User: The target is the MGS-like domain of the carbamoyl phosphate synthase large chain from Hyperthermus butylicus.

Target sequence: NRIPPAGSIVLIYTPTGRGSSDLSQAAKLMTEKGYTVYTIEGMEVDGAEPLPLEQALRLVRMGGVGLLMTTDYAPQRDYRVRRLAVDLGVPVVLDARLARMLAEAINRVGLENLEALELREYWGPNVEPF

Starting nanobody, numbered sequentially along the chain: QVQLVESGGGLVQAGGSLRLSCAASGFTSKDSRMAWFRRAPGKEREFVAAIFPGDFFSFYTDSVKGRFTISRDHAKNTVSLQMNSLRPEDTAVYYCAARLGIEGGGVYYDYWGQGTRVTVSA

Predicted complex (target, then binder):
Amino acid sequence: NRIPPAGSIVLIYTPTGRGSSDLSQAAKLMTEKGYTVYTIEGMEVDGAEPLPLEQALRLVRMGGVGLLMTTDYAPQRDYRVRRLAVDLGVPVVLDARLARMLAEAINRVGLENLEALELREYWGPNVEPF
Amino acid sequence: QVQLVESGGGLVQAGGSLRLSCAASGFTSKDSRMAWFRRAPGKEREFVAAIFPGDFFSFYTDSVKGRFTISRDHAKNTVSLQMNSLRPEDTAVYYCAARLGIEGGGVYYDYWGQGTRVTVSA
């Protein structure tokens, strides 16, 4: 599971609102590099267009989401988006700070250079599978 | 043998319109994600627009939203890009691309056309 190329959809899921500043910066940087960034209605992420939850789920189901950026774990939250993404092998970043760092790296050095550094060096094996 | 053939490029003045067409053969385009990309002189290829299987969703890069429309003619197995309110910065070679499956989280396009040139004069 690799970071998708420009022209792919990035979905941001932060049901608690945690990390919204880092996620908003990630959204802006990914947009600058040619990604289309969505979030889900009710989640406040600047730079990401909100979609109804059911439309976001359909996009994931249909292989339309290339990268999911989400916050760290919160109890009692609907994990349907993350569970579906994992089941379908969509790359998942589980921490807002790491999402921002990834977006900054892509923006600074380009995806092709980042792929040469083997992305596992940035967040280790406990990140959801790619 | 999958093939994608673009047509409809040409020279147009700023503010004008063009309609690009992409003829698909060797697969049924309605079951695939189809997209348009472009490459301007001296720049990297960039995403323009995509349409999902069954036409349930289309999306666009910010710089063309409201001006470009992607659509599909299922009977003719073609995908079109209607380009309105053209600007000199839209000058590029436009490429049609297809992704043939809905496997996992893959978002790479498997097949590409040769491109059609669009020139927008000031």

All structures and binding effects here are computed predictions, not laboratory measurements.

Is the nanobody mutant F52H+F59Y better, worse or the same as the start for binding the target?

Reply: Far worse, by prediction. In the starting binder, F52 in CDR2 rests against target I9, L59 and G64, and framework F59 against target I9 and T36. The mutant cannot be placed reliably, so its contacts are unknown. Both mutations add polar groups, which may be costly to bury on this largely nonpolar surface. The start remains the incumbent.

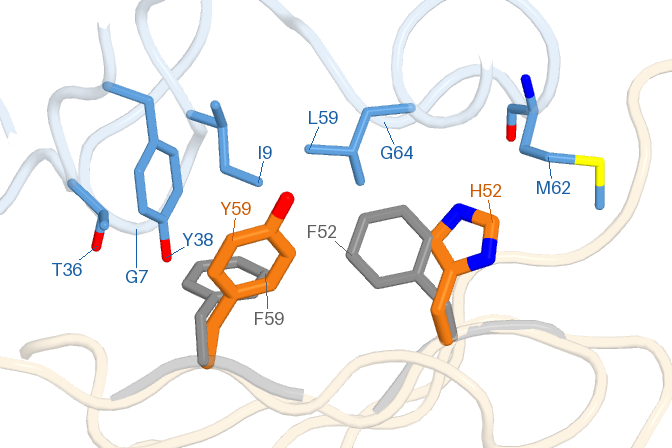
F52H+F59Y is laid onto the earlier pose, with old side chains gray, new ones orange, and target residues including I9, T36 and L59 blue. In every panel, a dashed line is a polar contact in that particular model; some don't hold up in repeat predictions, and the text doesn't count them.

User: Does G105P+V107L weaken or strengthen binding?

Reply: It strengthens predicted binding. In CDR3, G105 has a backbone hydrogen bond with target L88, whereas P105 lies against target V90. V107 touches target P4, P5 and S8, while L107 keeps only S8, and binder I102 loses target M62. Proline may stiffen the loop while adding nonpolar contact, but neither mutation can be credited alone. This mutant becomes the incumbent.

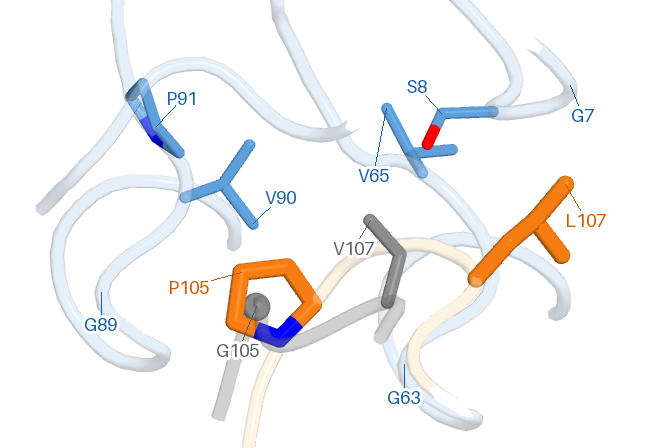
G105P+V107L is shown with target S8, G89, V90 and P91.

User: Will the target be bound less tightly after F56D+F57L?

Reply: Yes, far less tightly in the prediction. In CDR2, F56 covers target helix residues R58, L59 and M62, and F57 meets target Y38, L51, Q55 and L59. No dependable pose emerges for the mutant. Even with target R58 nearby, a short, charged aspartate probably cannot replace a ring's packing, and leucine offers less surface too. The incumbent stays.

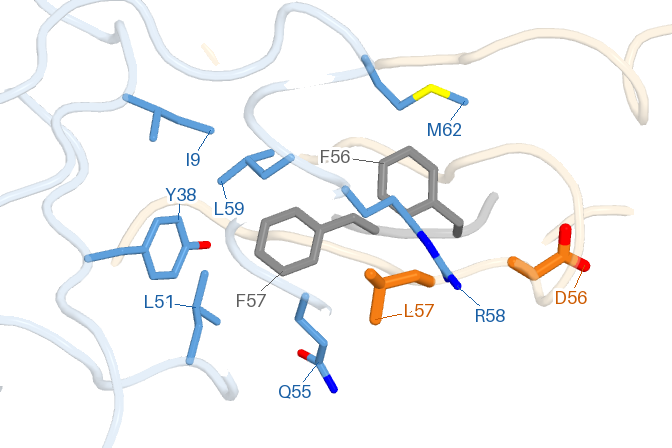
F56D+F57L appears beside target Y38, R58, L59 and M62.

User: After F52W+F56E, how well does this binder bind?

Reply: It is expected to bind much less well. The incumbent's F52 touches target L59 and G64, and its F56 touches target R58, L59 and M62. The mutant's placement is uncertain. Tryptophan may be too bulky, and glutamate brings charge to a mostly hydrophobic contact. Neither is kept.

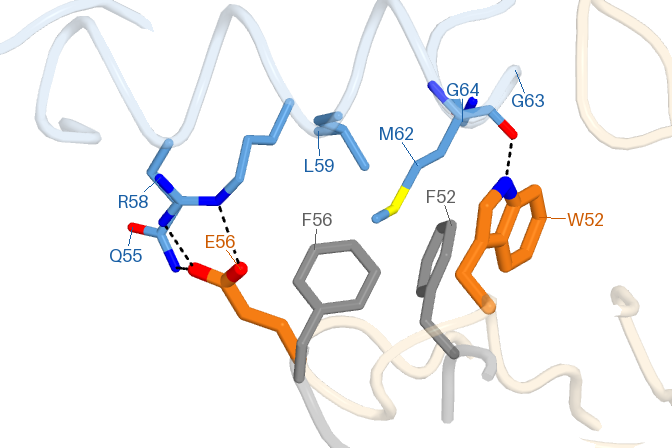
F52W+F56E is shown with target R58, L59, M62 and G64.

User: What is the verdict on K30S+R33F: tighter, looser or the same binding?

Reply: Much tighter, as modelled. In CDR1, R33 hydrogen-bonds to the backbone of target G63, while F33 instead lies against target G64. Glycine leaves its backbone exposed, which plausibly suits a flat ring. Binder F52 also gains target M62, and binder L107 gains a backbone hydrogen bond to target S8 and contact with G64. Neither K30 nor S30 steadily touches the target, so R33F is the likelier contributor, though it is not tested alone. Both mutations pass into the new incumbent.

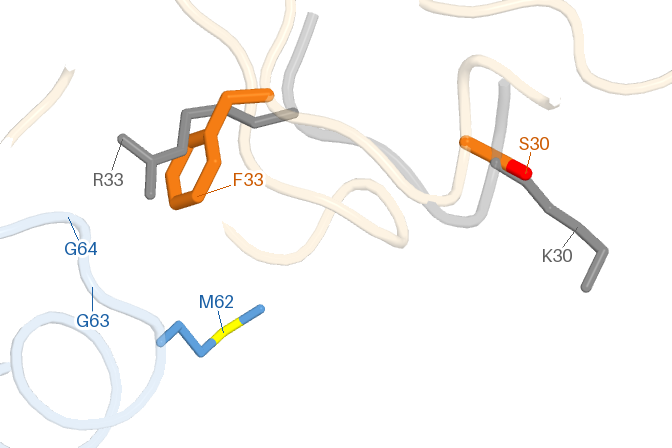
K30S+R33F is shown with target M62, G63 and G64.

User: Does P53V+F57L strengthen binding to the target?

Reply: No, predicted binding gets much weaker. Binder P53 sits against target M62, and F57 spans target Y38, L51, Q55 and L59. With no trustworthy mutant pose, the cause is an inference: losing proline may loosen CDR2, while leucine may underfill the ring's space. The incumbent holds.

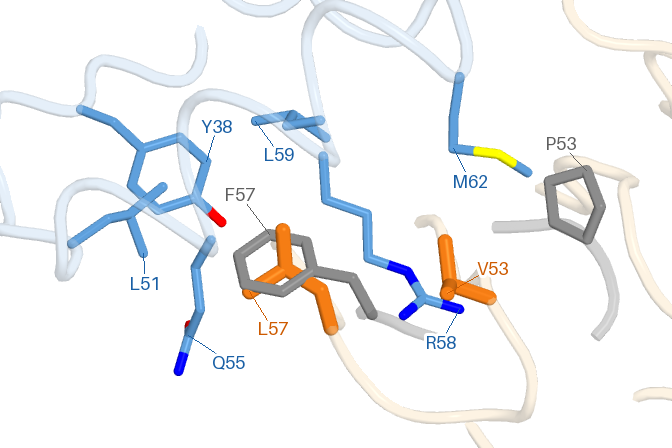
P53V+F57L appears near target Y38, L51, L59 and M62.

User: Is F33L+F57R better, worse or the same as the incumbent?

Reply: Far worse, by prediction. It removes the F33 ring from target G64 and the F57 ring from the patch around target Y38 and L59. Arginine might seem a partner for nearby target E49, but no reliable pose supports that. Lost aromatic packing is a plausible cause, and both mutations are dropped.

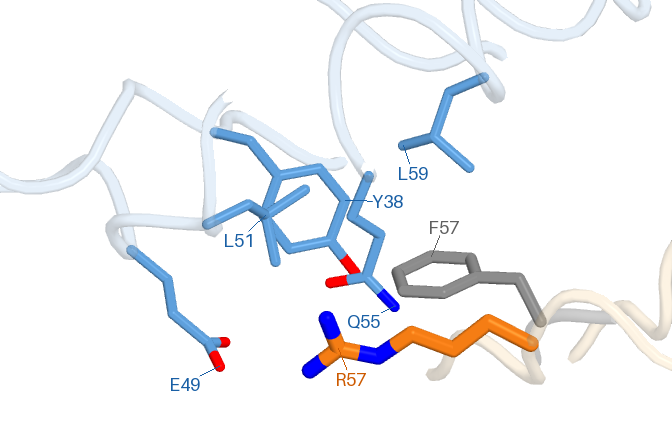
F57R is laid onto the earlier pose beside target Y38, E49, L51 and L59.

User: Does F33N+Y108I weaken or strengthen binding?

Reply: It greatly weakens computed binding. Binder F33 lies on target G64, and binder Y108 on target P5, while the mutant's contacts cannot be assigned. Aromatic rings often stack well on glycine and proline, which polar asparagine and branched isoleucine probably cannot imitate. The incumbent is unchanged.

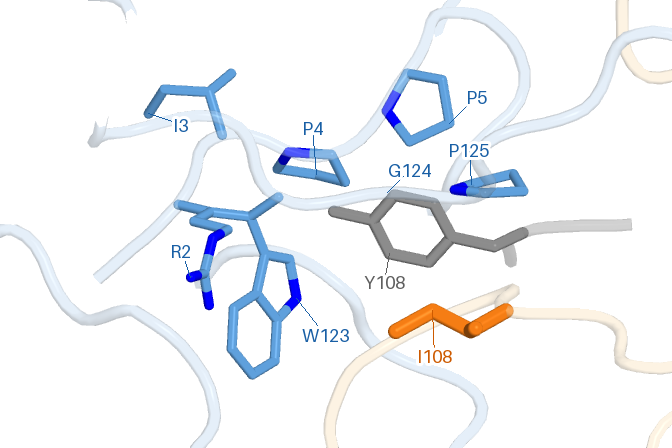
Y108I is shown with target R2, I3, P4 and P5.

User: Will the target be bound less tightly after F52I+G104Y?

Reply: Yes, far less tightly, as modelled. F52 nestles among target I9, L59, M62 and G64, but I52 only grazes L59 and M62. G104 brushes target G63, and Y104 finds no steady partner. Binder P105 loses target G89, and L107 loses target G64 and its hydrogen bond to target S8. New contacts from binder F33 to target G63 and binder Y108 to target I3 apparently fail to compensate. The incumbent stays.

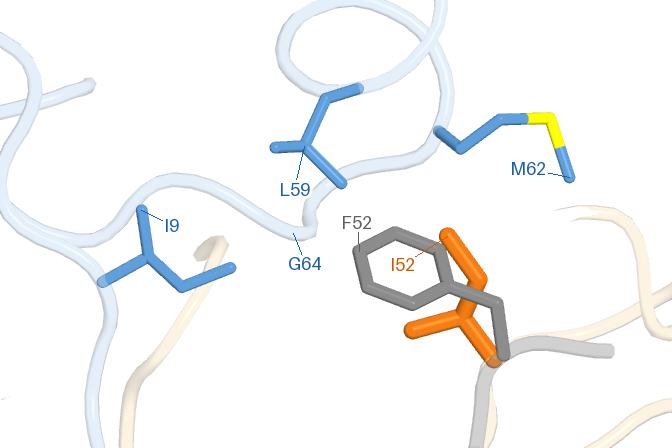
F52I is shown among target I9, L59, M62 and G64.

User: How well does the binder bind after F52M+Y108S?

Reply: It is expected to bind much less well. M52 keeps target L59, M62 and G64 but misses I9, and S108 scarcely reaches the tyrosine's partner, target P5. Binder F33 gains target G63, but binder P53 loses target M62, and L107 loses its packing and hydrogen bond with target S8. Removing both rings seems to loosen their neighbours too. Neither mutation is kept.

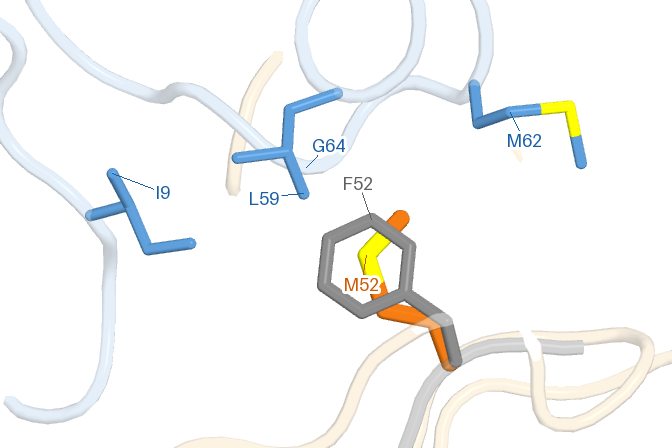
F52M appears with target I9, L59, M62 and G64.

User: Give a verdict on P53A+L107I: tighter, looser or the same?

Reply: Far looser, by prediction. P53 contacts target M62, while L107 touches target S8 and G64 and hydrogen-bonds to S8 through its backbone. The mutant has no convincing docked position. Alanine may relax CDR2, and isoleucine, branching closer to the backbone than leucine, may disturb that hydrogen bond. The incumbent remains.

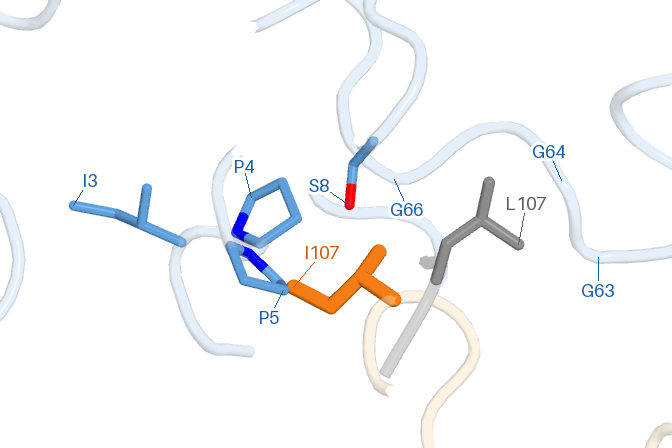
L107I is laid onto the earlier pose near target P5, S8 and G64.

User: Does R99S+Y108I strengthen binding?

Reply: No, modelled binding gets much weaker. In CDR3, R99 hydrogen-bonds to the backbone of target G63, and Y108 rests on target P5. The new contacts are unresolved, but serine is probably too short to make arginine's bond, and isoleucine lacks tyrosine's flat face. The incumbent holds.

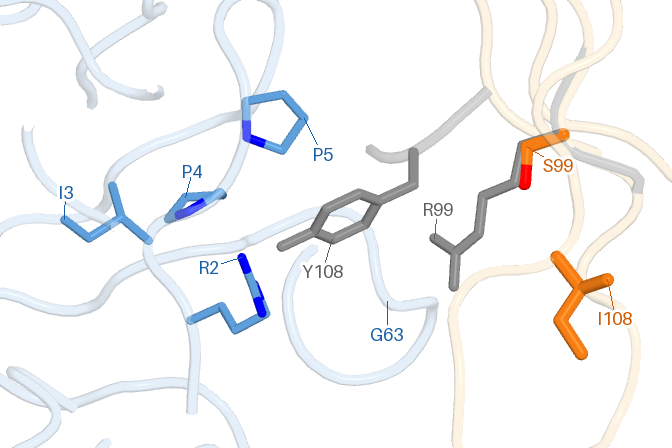
R99S+Y108I is laid onto the earlier pose beside target P4, P5 and G63.

User: Is P105Q+L107T better, worse or the same as the incumbent?

Reply: Far worse in the prediction. P105 fits against target G89 and V90, whereas Q105 makes no lasting contact. T107 hydrogen-bonds to target S8 but lacks leucine's packing against target S8 and G64. Binder Y108 gains a hydrogen bond to the backbone of target I3, yet polar contacts seem a poor exchange for the nonpolar fit. Both mutations are dropped.

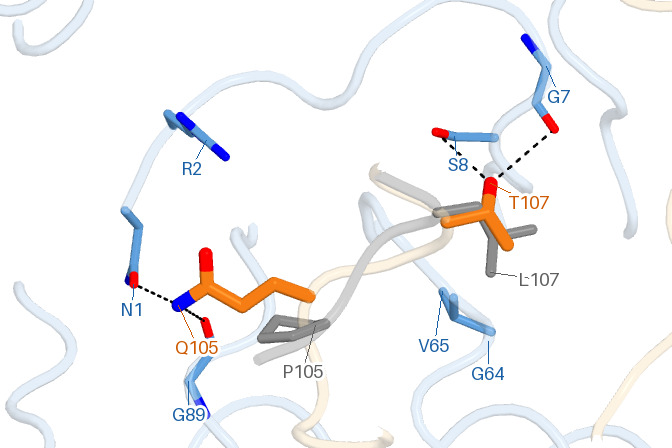
P105Q+L107T is shown with target S8, G64 and G89.

User: Does S29V+P105Y weaken or strengthen binding?

Reply: It weakens predicted binding. Binder position 29 has no steady target contact either way. Y105 keeps proline's partners, target G89 and V90, adds G66 and P91, and hydrogen-bonds to the backbone of target R2. Binder G106 and Y108 gain hydrogen bonds to target V65 and I3 respectively, while L107 loses its bond to target S8. These mostly richer contacts do not explain the decline. The incumbent stays.

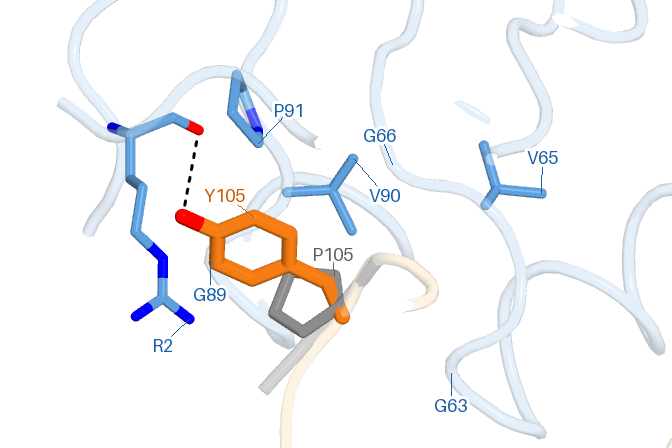
P105Y appears with target R2, G66, G89, V90 and P91.

User: Will the target be bound less tightly after F57V+F59V?

Reply: Yes, less tightly, as computed. V57 retains target L59 but gives up Y38, L51 and Q55, while V59 still touches target I9 and T36. Binder F47 and D62 gain target A6 and T31 respectively, binder F33 leaves target G64, and binder K65 loses its salt bridge to target E49. The smaller side chains may let the nanobody shift into a poorer fit. Neither is kept.

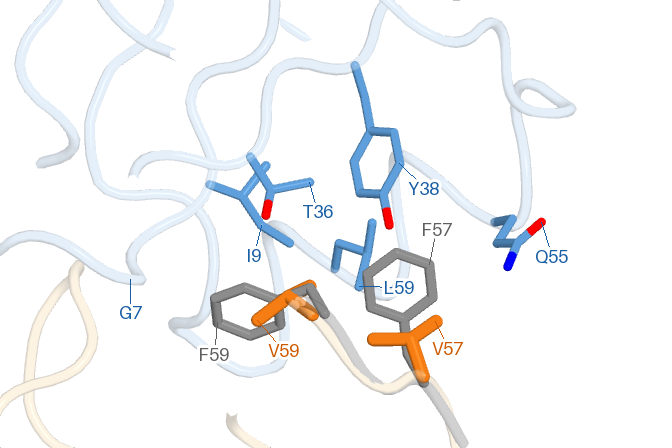
F57V+F59V is shown with the old binder laid onto the new pose, near target I9, T36, Y38 and L59.

User: Which design is best overall?

Reply: The incumbent carrying K30S+R33F+G105P+V107L, which has a confidently modelled interface and is predicted to bind far better than the start.

Its sequence: QVQLVESGGGLVQAGGSLRLSCAASGFTSSDSFMAWFRRAPGKEREFVAAIFPGDFFSFYTDSVKGRFTISRDHAKNTVSLQMNSLRPEDTAVYYCAARLGIEGPGLYYDYWGQGTRVTVSA

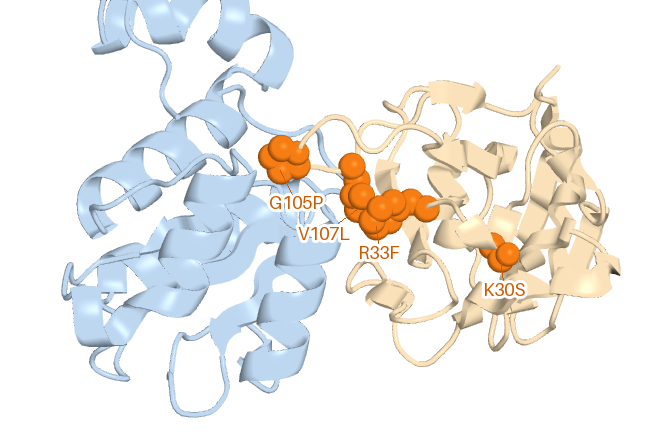
The whole complex shows the target in pale blue and the binder in pale orange, with side chains that differ from the start as orange spheres.

User: What does this target want from a binder?

Reply: The predictions favor a broad aromatic face: binder F52, F56, F57 and F59, with P53, over the surface around target I9, Y38, L59 and M62, plus binder F33 against target G64. In CDR3 they favor compact proline at 105 against target G89 and V90, leucine at 107 by target S8, and tyrosine at 108 on target P5. The best model also has hydrogen bonds from binder R99 and G106 to the backbone of target G63, and a salt bridge from binder K65 to target E49.

Because the mutations come in pairs, each single-position preference is an inference. Still, the predictions argue against shrinking the rings, putting polar or charged groups in their place, or assuming that a similar side chain or extra contacts will preserve the fit.